# Fitting an antibody to a LysR-type helix-turn-helix domain

A glutamate on one of the target's helices lay where the two antibody chains met, ringed by hydrogen-bonding side chains and paired with a lysine. The target was a bacterial HTH lysR-type domain-containing protein, and the binder was an antibody Fv.

Target sequence: MEYKTTAKLVIQACDKDLPGVFGHGCVLLLQGIAREHSLNRAAKSMGMAYSKAWRIVNEAEGQLGCKLIERDGARGSTLTPAGERAIAVYEELQADINNVIATKANDLIASIKE

Starting design: VH: QVQLQESGPGLVKPSETLSLTCTVSGFSESWYFDHWVRQAPGKGLEWLGVISQTGTTYYNTPFTSRLTISVDTSKNQFSLKLSSVTAADTAVYYCARANPLYFNHWGQGTLVTVSS VL: EIVLTQSPDFQSVTPKEKVTITCRASQSSSTKPHWYQQKPDQSPKLLIKHGSTLMSGIPSRFSGSGSGTDFTLTINSLEAEDAATYYCQQYSKDTYTFGQGTKLEIK

Modelled complex:
């Protein structure tokens, strides 16, 4: 019997008073901002309301303790250097998790029936 | 799989501008940072600077007035310009593409000699 | 800016022995150093990322440890092919810093 095993990474500060997470949804929004230079346009491309996109980014900034986007007046938004690093760090961690899953998951799951 | 290759003149005259290009192939990750690192003969590694795929740059402090790093995403290339060179700039120049914090892909390096 | 100081600068070692190379940061950071091996006329090769994570394809005789400002690279049972120069490298505040290098030679 074959299995498909996946994991979703979320990153949260240990402070229980901070809302939300830094997760894959935020990474997609940040990548969209890099392409579109606009949070609103990035949200539209994902079928997401602007208010939700703003909340996702704002809560992720709270969790990480830094700004991930910069407003450029009427010209829209860009990523901060921390925003670019946040994408790369998330992808590295997710890739390492996926590798552990690919290496270990099938043998561990097969042992359930033993 | 990932290949980086430096290209450019191996000999540059003092006071002129050193110019190199790095061509990247086989890379499939969605987010990356492009670096230049050099090594003078018999000496250690020296980080010069980084450019993100959105064009944001950071340069090592001694080079801020002389160094320009740029990117051409349409050609999968990034480049180095170091102005007003002296013999102290003679080194092997490496390009590298990285995760944000470490250098996991390196070019083979190209020697640039600064000589009259 | 963080300055990385490696110790020793040079060491002549006997095969099969345990070798320890240290990397001291001038100040603490939330990041941990990475370790590279460079053989003559070759590009650096990443051995260990984030202080202690061994890269794929690197022999298990290599390990890394440490915290705060003091970090070590250990080679258990040195082999002749391990003769090389070793560098630590750390990121902090948009800056990338290398240690000065540690050259290992075989006796």
């Amino acid at each position: 019997m074959e299995y498909k095993t996946t994991a979703k990474l979320v990153i949260q500060a240990c402070d229980k008073d901070l809302p939300g997470v830094f997760g894959h949804g935020c990474v997609l929004l940040l990548q969209g901002i890099a392409r579109e230079h606009s949070l609103n346009r990035a949200a539209k491309s994902m079928g997401m309301a602007y208010s939700k996109a703003w909340r996702i980014v704002n809560e992720a900034e709270g969790q990480l303790g830094c700004k991930l986007i910069e407003r450029d007046g009427a010209r829209g938004s860009t990523l901060t250097p921390a925003g670019e690093r946040a994408i790369a760090v998330y992808e590295e961690l997710q890739a390492d998790i996926n590798n552990v899953i690919a290496t270990k998951a099938n043998d561990l799951i097969a042992s359930i029936k033993e | 799989q990932v290949q980086l290759q430096e290209s450019g003149p191996g000999l540059v005259k003092p006071s002129e501008t050193l110019s190199l290009t790095c061509t990247v192939s086989g890379f499939s990750e969605s987010w990356y940072f492009d670096h230049w690192v050099r090594q003078a003969p018999g000496k250690g590694l020296e980080w010069l600077g980084v450019i993100s795929q959105t064009g944001t740059t950071y340069y090592n402090t001694p080079f801020t007035s002389r160094l320009t790093i740029s990117v051409d995403t349409s050609k999968n290339q990034f480049s180095l310009k170091l102005s007003s060179v002296t013999a102290a700039d003679t080194a092997v120049y490496y390009c590298a593409r990285a995760n944000p914090l470490y250098f996991n892909h390196w070019g083979q390096g190209t020697l640039v000699t600064v000589s009259s | 800016e963080i300055v990385l100081t490696q110790s020793p600068d040079f060491q002549s070692v006997t095969p099969k022995e345990k070798v320890t190379i240290t990397c001291r940061a001038s100040q603490s950071s939330s990041t941990k150093p990475h370790w590279y091996q460079q053989k003559p006329d070759q590009s650096p090769k990443l051995l260990i990322k984030h202080g202690s994570t061994l890269m794929s394809g690197i022999p298990s005789r290599f390990s890394g440890s440490g915290s705060g400002t003091d970090f070590t690279l250990t080679i258990n049972s040195l082999e002749a092919e391990d003769a090389a120069t070793y560098y630590c490298q750390q990121y902090s505040k948009d800056t990338y810093t290398f240690g000065q290098g540690t050259k290992l030679e075989i006796k």

All structures and effects of edits were inferred from computation, and none was measured. Numbering runs sequentially along each chain, not by an antibody convention.

That glutamate, target E92, met heavy-chain N99 and Y102 and light-chain K49 and H50. Nearby, target E84 accepted hydrogen bonds from CDR-H2, and heavy-chain W31 covered a partly nonpolar patch. Each variant was made from the best design so far, called the parent.

## Heavy-chain Y58F + light-chain D94S

There was reason to expect much weaker binding from heavy-chain Y58F + light-chain D94S. In the parent, Y58 in CDR-H2 rested against target P81, and D94 in CDR-L3 formed a salt bridge with target R85. The variant could not be placed reliably. Losing the charge pair was a plausible cause, though neither edit was tested alone.

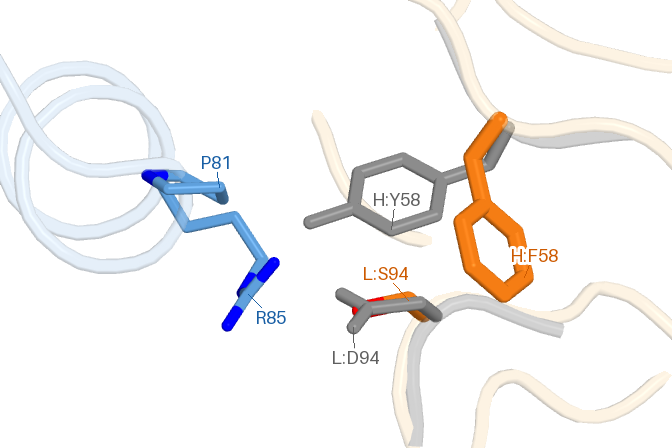
Light-chain D94S + heavy-chain Y58F on the parent's pose near target P81 and R85, with old side chains gray, new ones orange and target residues blue. Here and below, any dashes link polar atoms that lie close in one sampled model; only those that persist from model to model count as bonds in the text.

## Light-chain K49R + Y91F + D94Y

For light-chain K49R + Y91F + D94Y, the predicted verdict was strongly unfavorable. Framework K49 had paired with target E92 and D96, while Y91 and D94 in CDR-L3 held target R85. No dependable pose emerged. Arginine kept the charge at position 49, so suspicion fell on removing the hydroxyl and carboxylate beside R85.

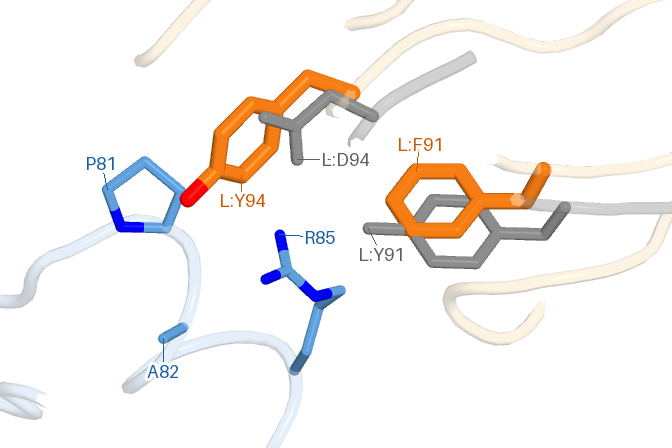
Light-chain D94Y + Y91F beside target P81, A82 and R85.

## Heavy-chain S30G

The computed outcome of heavy-chain S30G was a large loss of binding. This CDR-H1 serine had hydrogen-bonded to target E91. Glycine lacks the hydroxyl and loosens the backbone, but the variant's pose was too uncertain to reveal a cause.

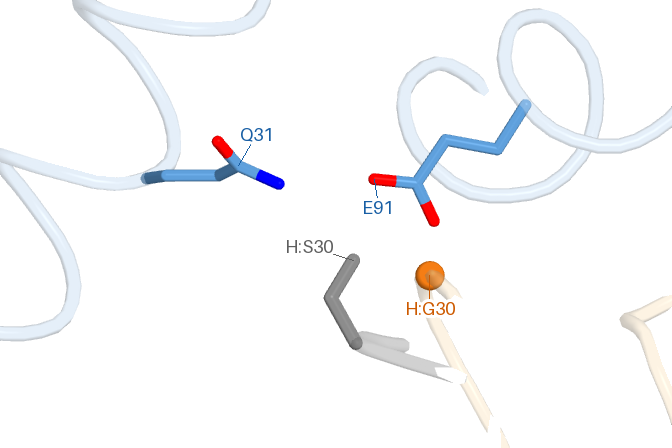
Heavy-chain S30G on the parent's pose, near target Q31 and E91.

## Heavy-chain S30G + Y58I

When heavy-chain S30G + Y58I entered the parent, predicted binding improved. G30 only grazed target E91, and I58 lost the contact with target P81, but heavy-chain W31 gained a hydrogen bond to target E84. Since S30G alone had fared badly, its effect evidently depended on context, perhaps through a shift in how the loops sat. This variant became the parent.

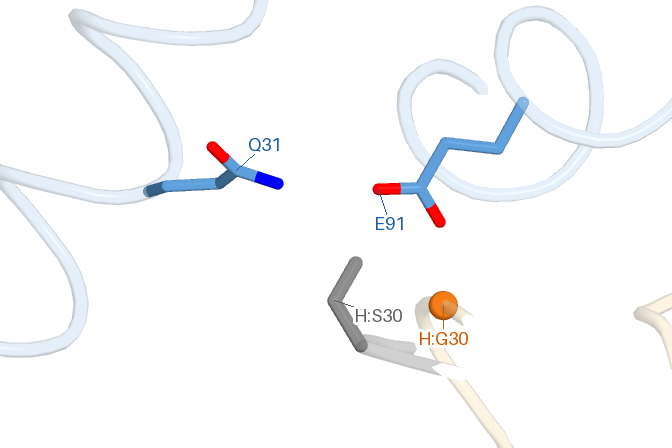
Heavy-chain S30G beside target Q31 and E91.

## Heavy-chain Y102T

Against the new parent, heavy-chain Y102T was predicted to bind far worse. This CDR-H3 tyrosine had both leaned on target E92 and hydrogen-bonded to it. Threonine kept a hydroxyl but probably lacked the reach, and no clear binding geometry emerged.

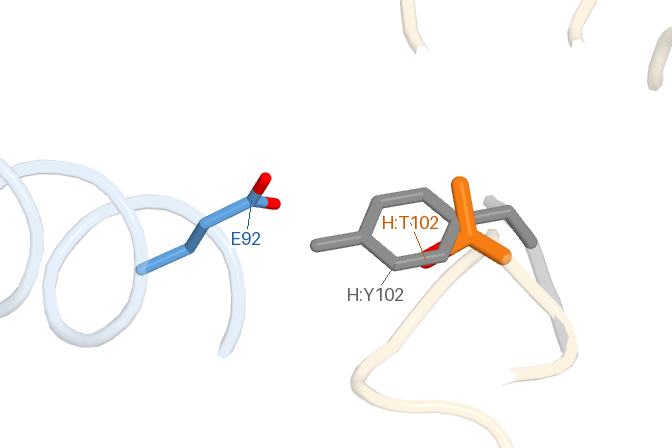
Heavy-chain Y102T on the parent's pose, near target E92.

## Heavy-chain F33S + Y102W + light-chain Y91R

The expected effect of heavy-chain F33S + Y102W + light-chain Y91R was much weaker binding. F33 in CDR-H1 had lain against target E84 and R85, while Y102 engaged target E92 and Y91 engaged R85. The complex was poorly defined. Lost aromatic packing and a positive charge facing R85 could both have contributed.

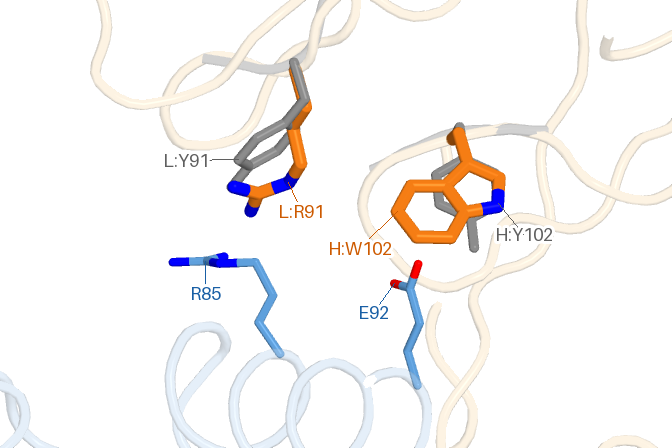
Light-chain Y91R + heavy-chain Y102W on the parent's pose, near target R85 and E92.

## Heavy-chain T54H + light-chain H50N

There was reason to expect heavy-chain T54H + light-chain H50N to weaken binding greatly. T54 in CDR-H2 had hydrogen-bonded to target E84, and H50 in CDR-L2 to target E92. Without a trustworthy pose, crowding by the new histidine and poor reach by asparagine remained guesses.

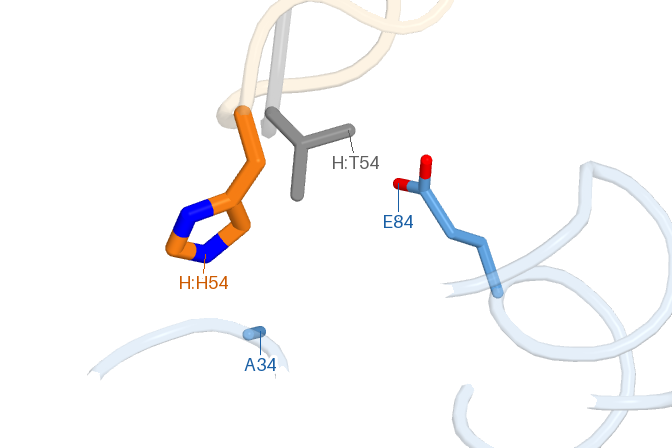
Heavy-chain T54H beside target A34 and E84.

## Heavy-chain S52R + Q53L + Y102T

For heavy-chain S52R + Q53L + Y102T, the modelled verdict was strongly unfavorable. In CDR-H2, S52 had donated a hydrogen bond to target E84, which Q53 only brushed. The new contacts were unresolved. Y102T had been very costly alone, so little could be concluded about its companions.

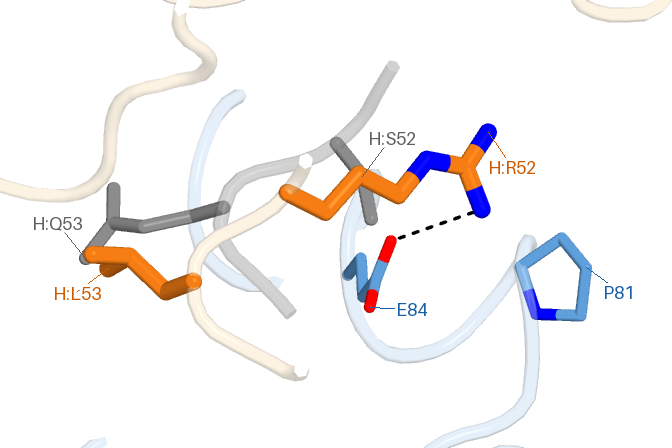
Heavy-chain S52R + Q53L beside target P81 and E84.

## Heavy-chain W31Y + F33Y + N99T

The predicted outcome of heavy-chain W31Y + F33Y + N99T was a large loss of binding. W31 had spread across target Q31, A34, L79, E84, I87 and A88. F33 had touched target E84 and R85, while N99 in CDR-H3 by now scarcely reached target E92. The variant found no settled position, perhaps because tyrosine could not replace the broad indole ring.

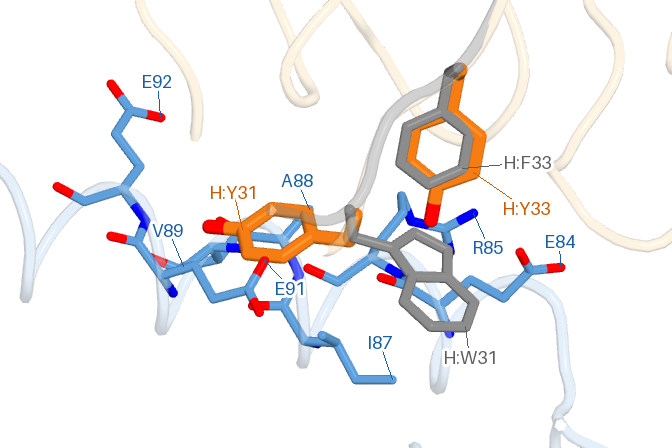
Heavy-chain W31Y + F33Y on the parent's pose, near target E84, R85, I87, A88 and E91.

## Heavy-chain G30L + N99D + Y102A

When heavy-chain G30L + N99D + Y102A entered the parent, computed binding weakened sharply. G30 and N99 had made only marginal contact, and the variant's placement was uncertain. Alanine removed the tyrosine's hold on target E92, and aspartate may have repelled that same glutamate.

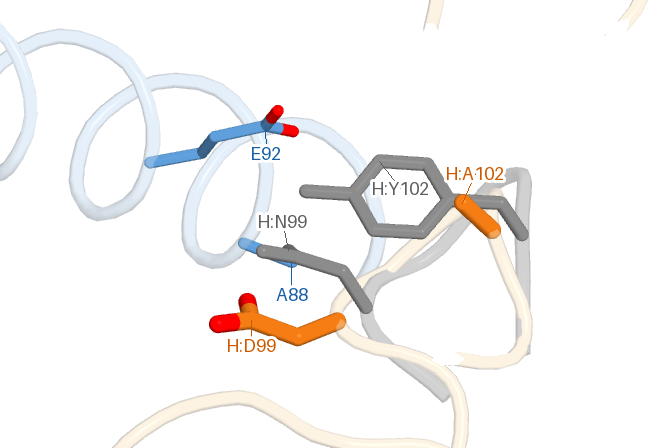
Heavy-chain Y102A + N99D on the parent's pose, near target A88 and E92.

## Heavy-chain N99L + Y102E

Compared with the parent, heavy-chain N99L + Y102E was predicted to bind far worse. L99 skimmed target E92, much as asparagine had. E102, however, replaced a hydrogen-bonding ring with a negative charge close to E92, making repulsion a likely contributor.

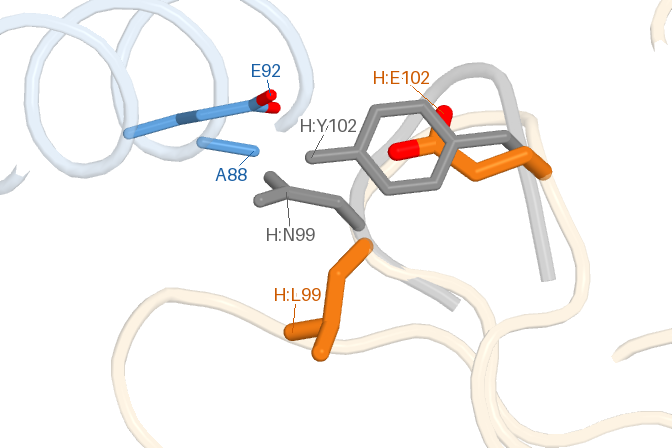
Heavy-chain Y102E + N99L beside target A88 and E92.

## Heavy-chain W31I + S52H + T54H

The expected effect of heavy-chain W31I + S52H + T54H was much weaker binding. Each original residue had hydrogen-bonded to target E84. Isoleucine has no side-chain donor, and the histidines may have crowded the site, although no reliable structure was available to show it.

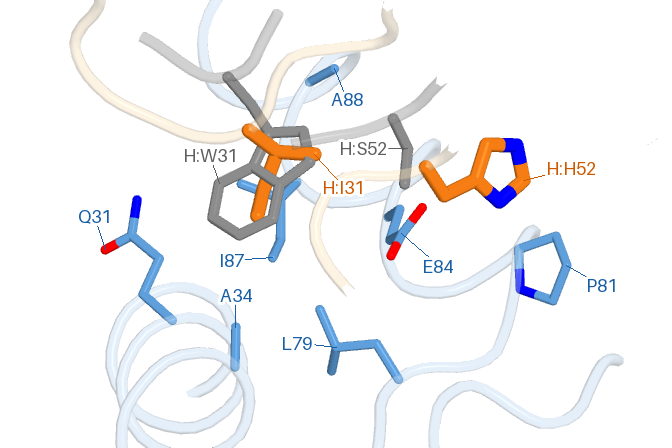
Heavy-chain W31I + S52H near target A34, L79, P81, E84 and I87.

## Heavy-chain T54V

There was reason to expect stronger binding from heavy-chain T54V. Valine, similar in shape to threonine, stayed against target E84 but gave up the hydrogen bond. With other donors already serving E84, that bond may not have repaid the cost of stripping water from the hydroxyl. This variant became the parent.

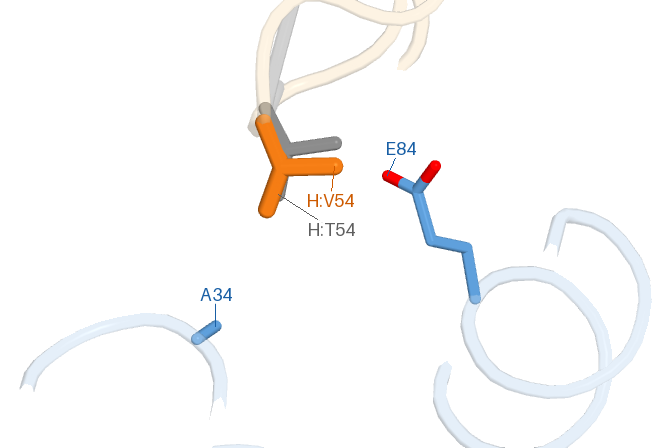
Heavy-chain T54V beside target A34 and E84.

## Heavy-chain G30P

For heavy-chain G30P, the computed verdict was strongly unfavorable. Glycine had hardly touched target E91, so lost contact explained little. Proline's constrained backbone may have distorted CDR-H1 next to heavy-chain W31, but the pose remained undetermined.

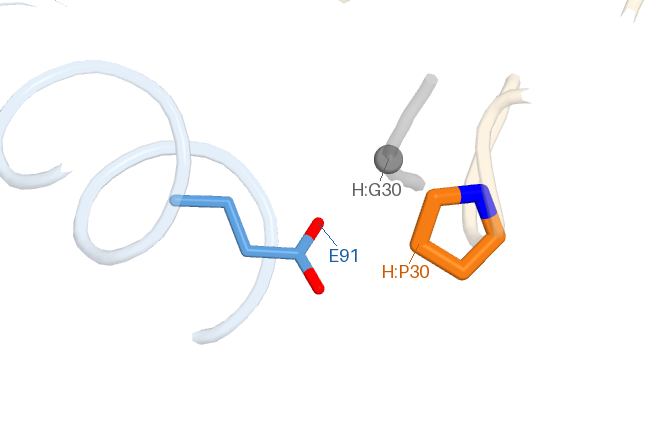
Heavy-chain G30P on the parent's pose, near target E91.

## Light-chain K49Y

The predicted outcome of light-chain K49Y was a loss of binding. Salt bridges to target E92 and D96 gave way to a glancing contact with E92. In the heavy chain, T56 gained a hydrogen bond to target E84 and P100 reached target V89, while V54 left E84. Those gains apparently could not replace a positive charge beside the acidic pair.

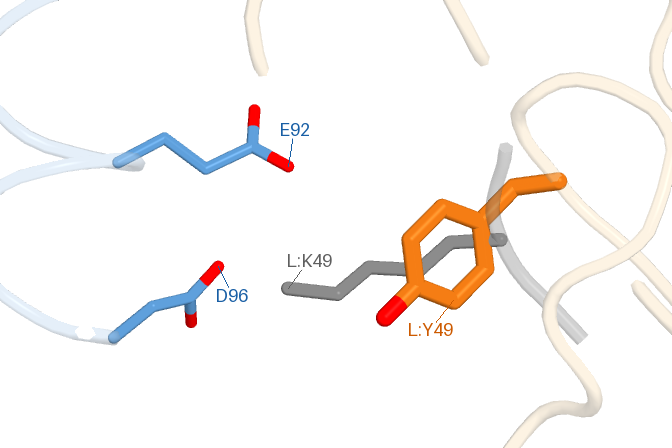
Light-chain K49Y beside target E92 and D96.

## Heavy-chain E29Y + I58Y + P100F

When heavy-chain E29Y + I58Y + P100F entered the parent, predicted binding improved. In CDR-H3, P100 had rested on target A88, whereas the larger F100 lay against target R85 and V89. Y29 in CDR-H1, like the glutamate before it, made no lasting contact. The restored Y58 brushed target P81 and R85, and heavy-chain T56 gained a hydrogen bond to target E84. The new aromatic packing was an appealing explanation, but no variant isolated it. All three edits were kept.

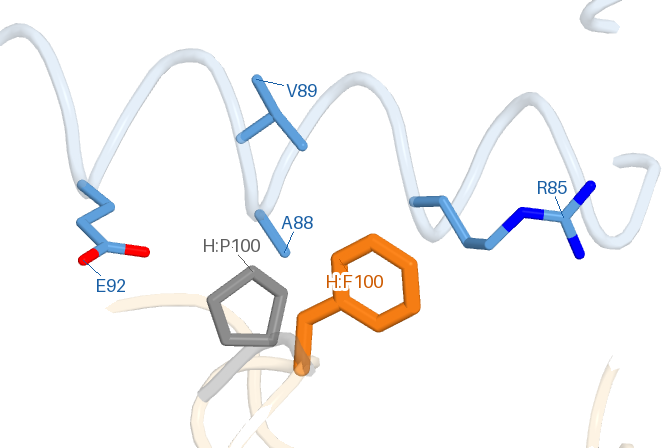
Heavy-chain P100F beside target R85, A88, V89 and E92.

## What the target wanted from a binder

That last variant was the best overall, with a confidently modelled interface and far better predicted binding than the start. Its net edits were heavy-chain E29Y + S30G + T54V + P100F.

Final design: VH: QVQLQESGPGLVKPSETLSLTCTVSGFSYGWYFDHWVRQAPGKGLEWLGVISQVGTTYYNTPFTSRLTISVDTSKNQFSLKLSSVTAADTAVYYCARANFLYFNHWGQGTLVTVSS VL: EIVLTQSPDFQSVTPKEKVTITCRASQSSSTKPHWYQQKPDQSPKLLIKHGSTLMSGIPSRFSGSGSGTDFTLTINSLEAEDAATYYCQQYSKDTYTFGQGTKLEIK

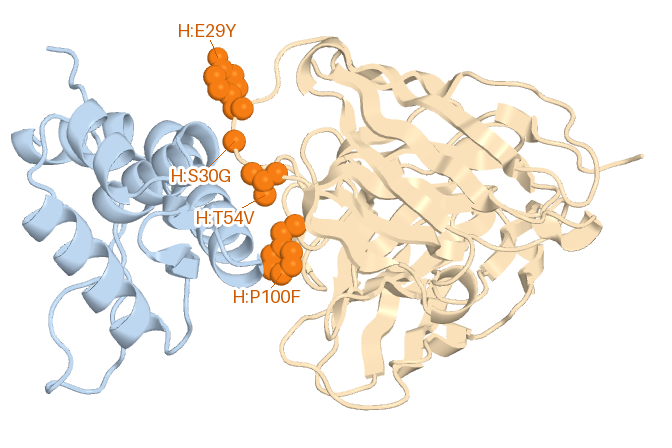
The final complex, with the target pale blue, the binder pale orange and side chains that differ from the start as orange spheres.

The predictions favored a hydrogen-bonding tyrosine at heavy-chain 102 against target E92, and a positive side chain at light-chain 49 for E92 and D96. Beside target E84, they preferred compact, nonpolar valine to threonine at heavy-chain 54, with heavy-chain W31, S52 and T56 supplying the hydrogen bonds.

On the less direct evidence of combined edits, they favored broad aromatic surfaces at heavy-chain W31, F33 and F100, an acid at light-chain 94 for target R85, and light-chain H50 beside E92. They argued against short or acidic side chains at heavy-chain 102, bulky ones at heavy-chain 52 and 54, and proline at heavy-chain 30, where even glycine was favored only alongside other edits.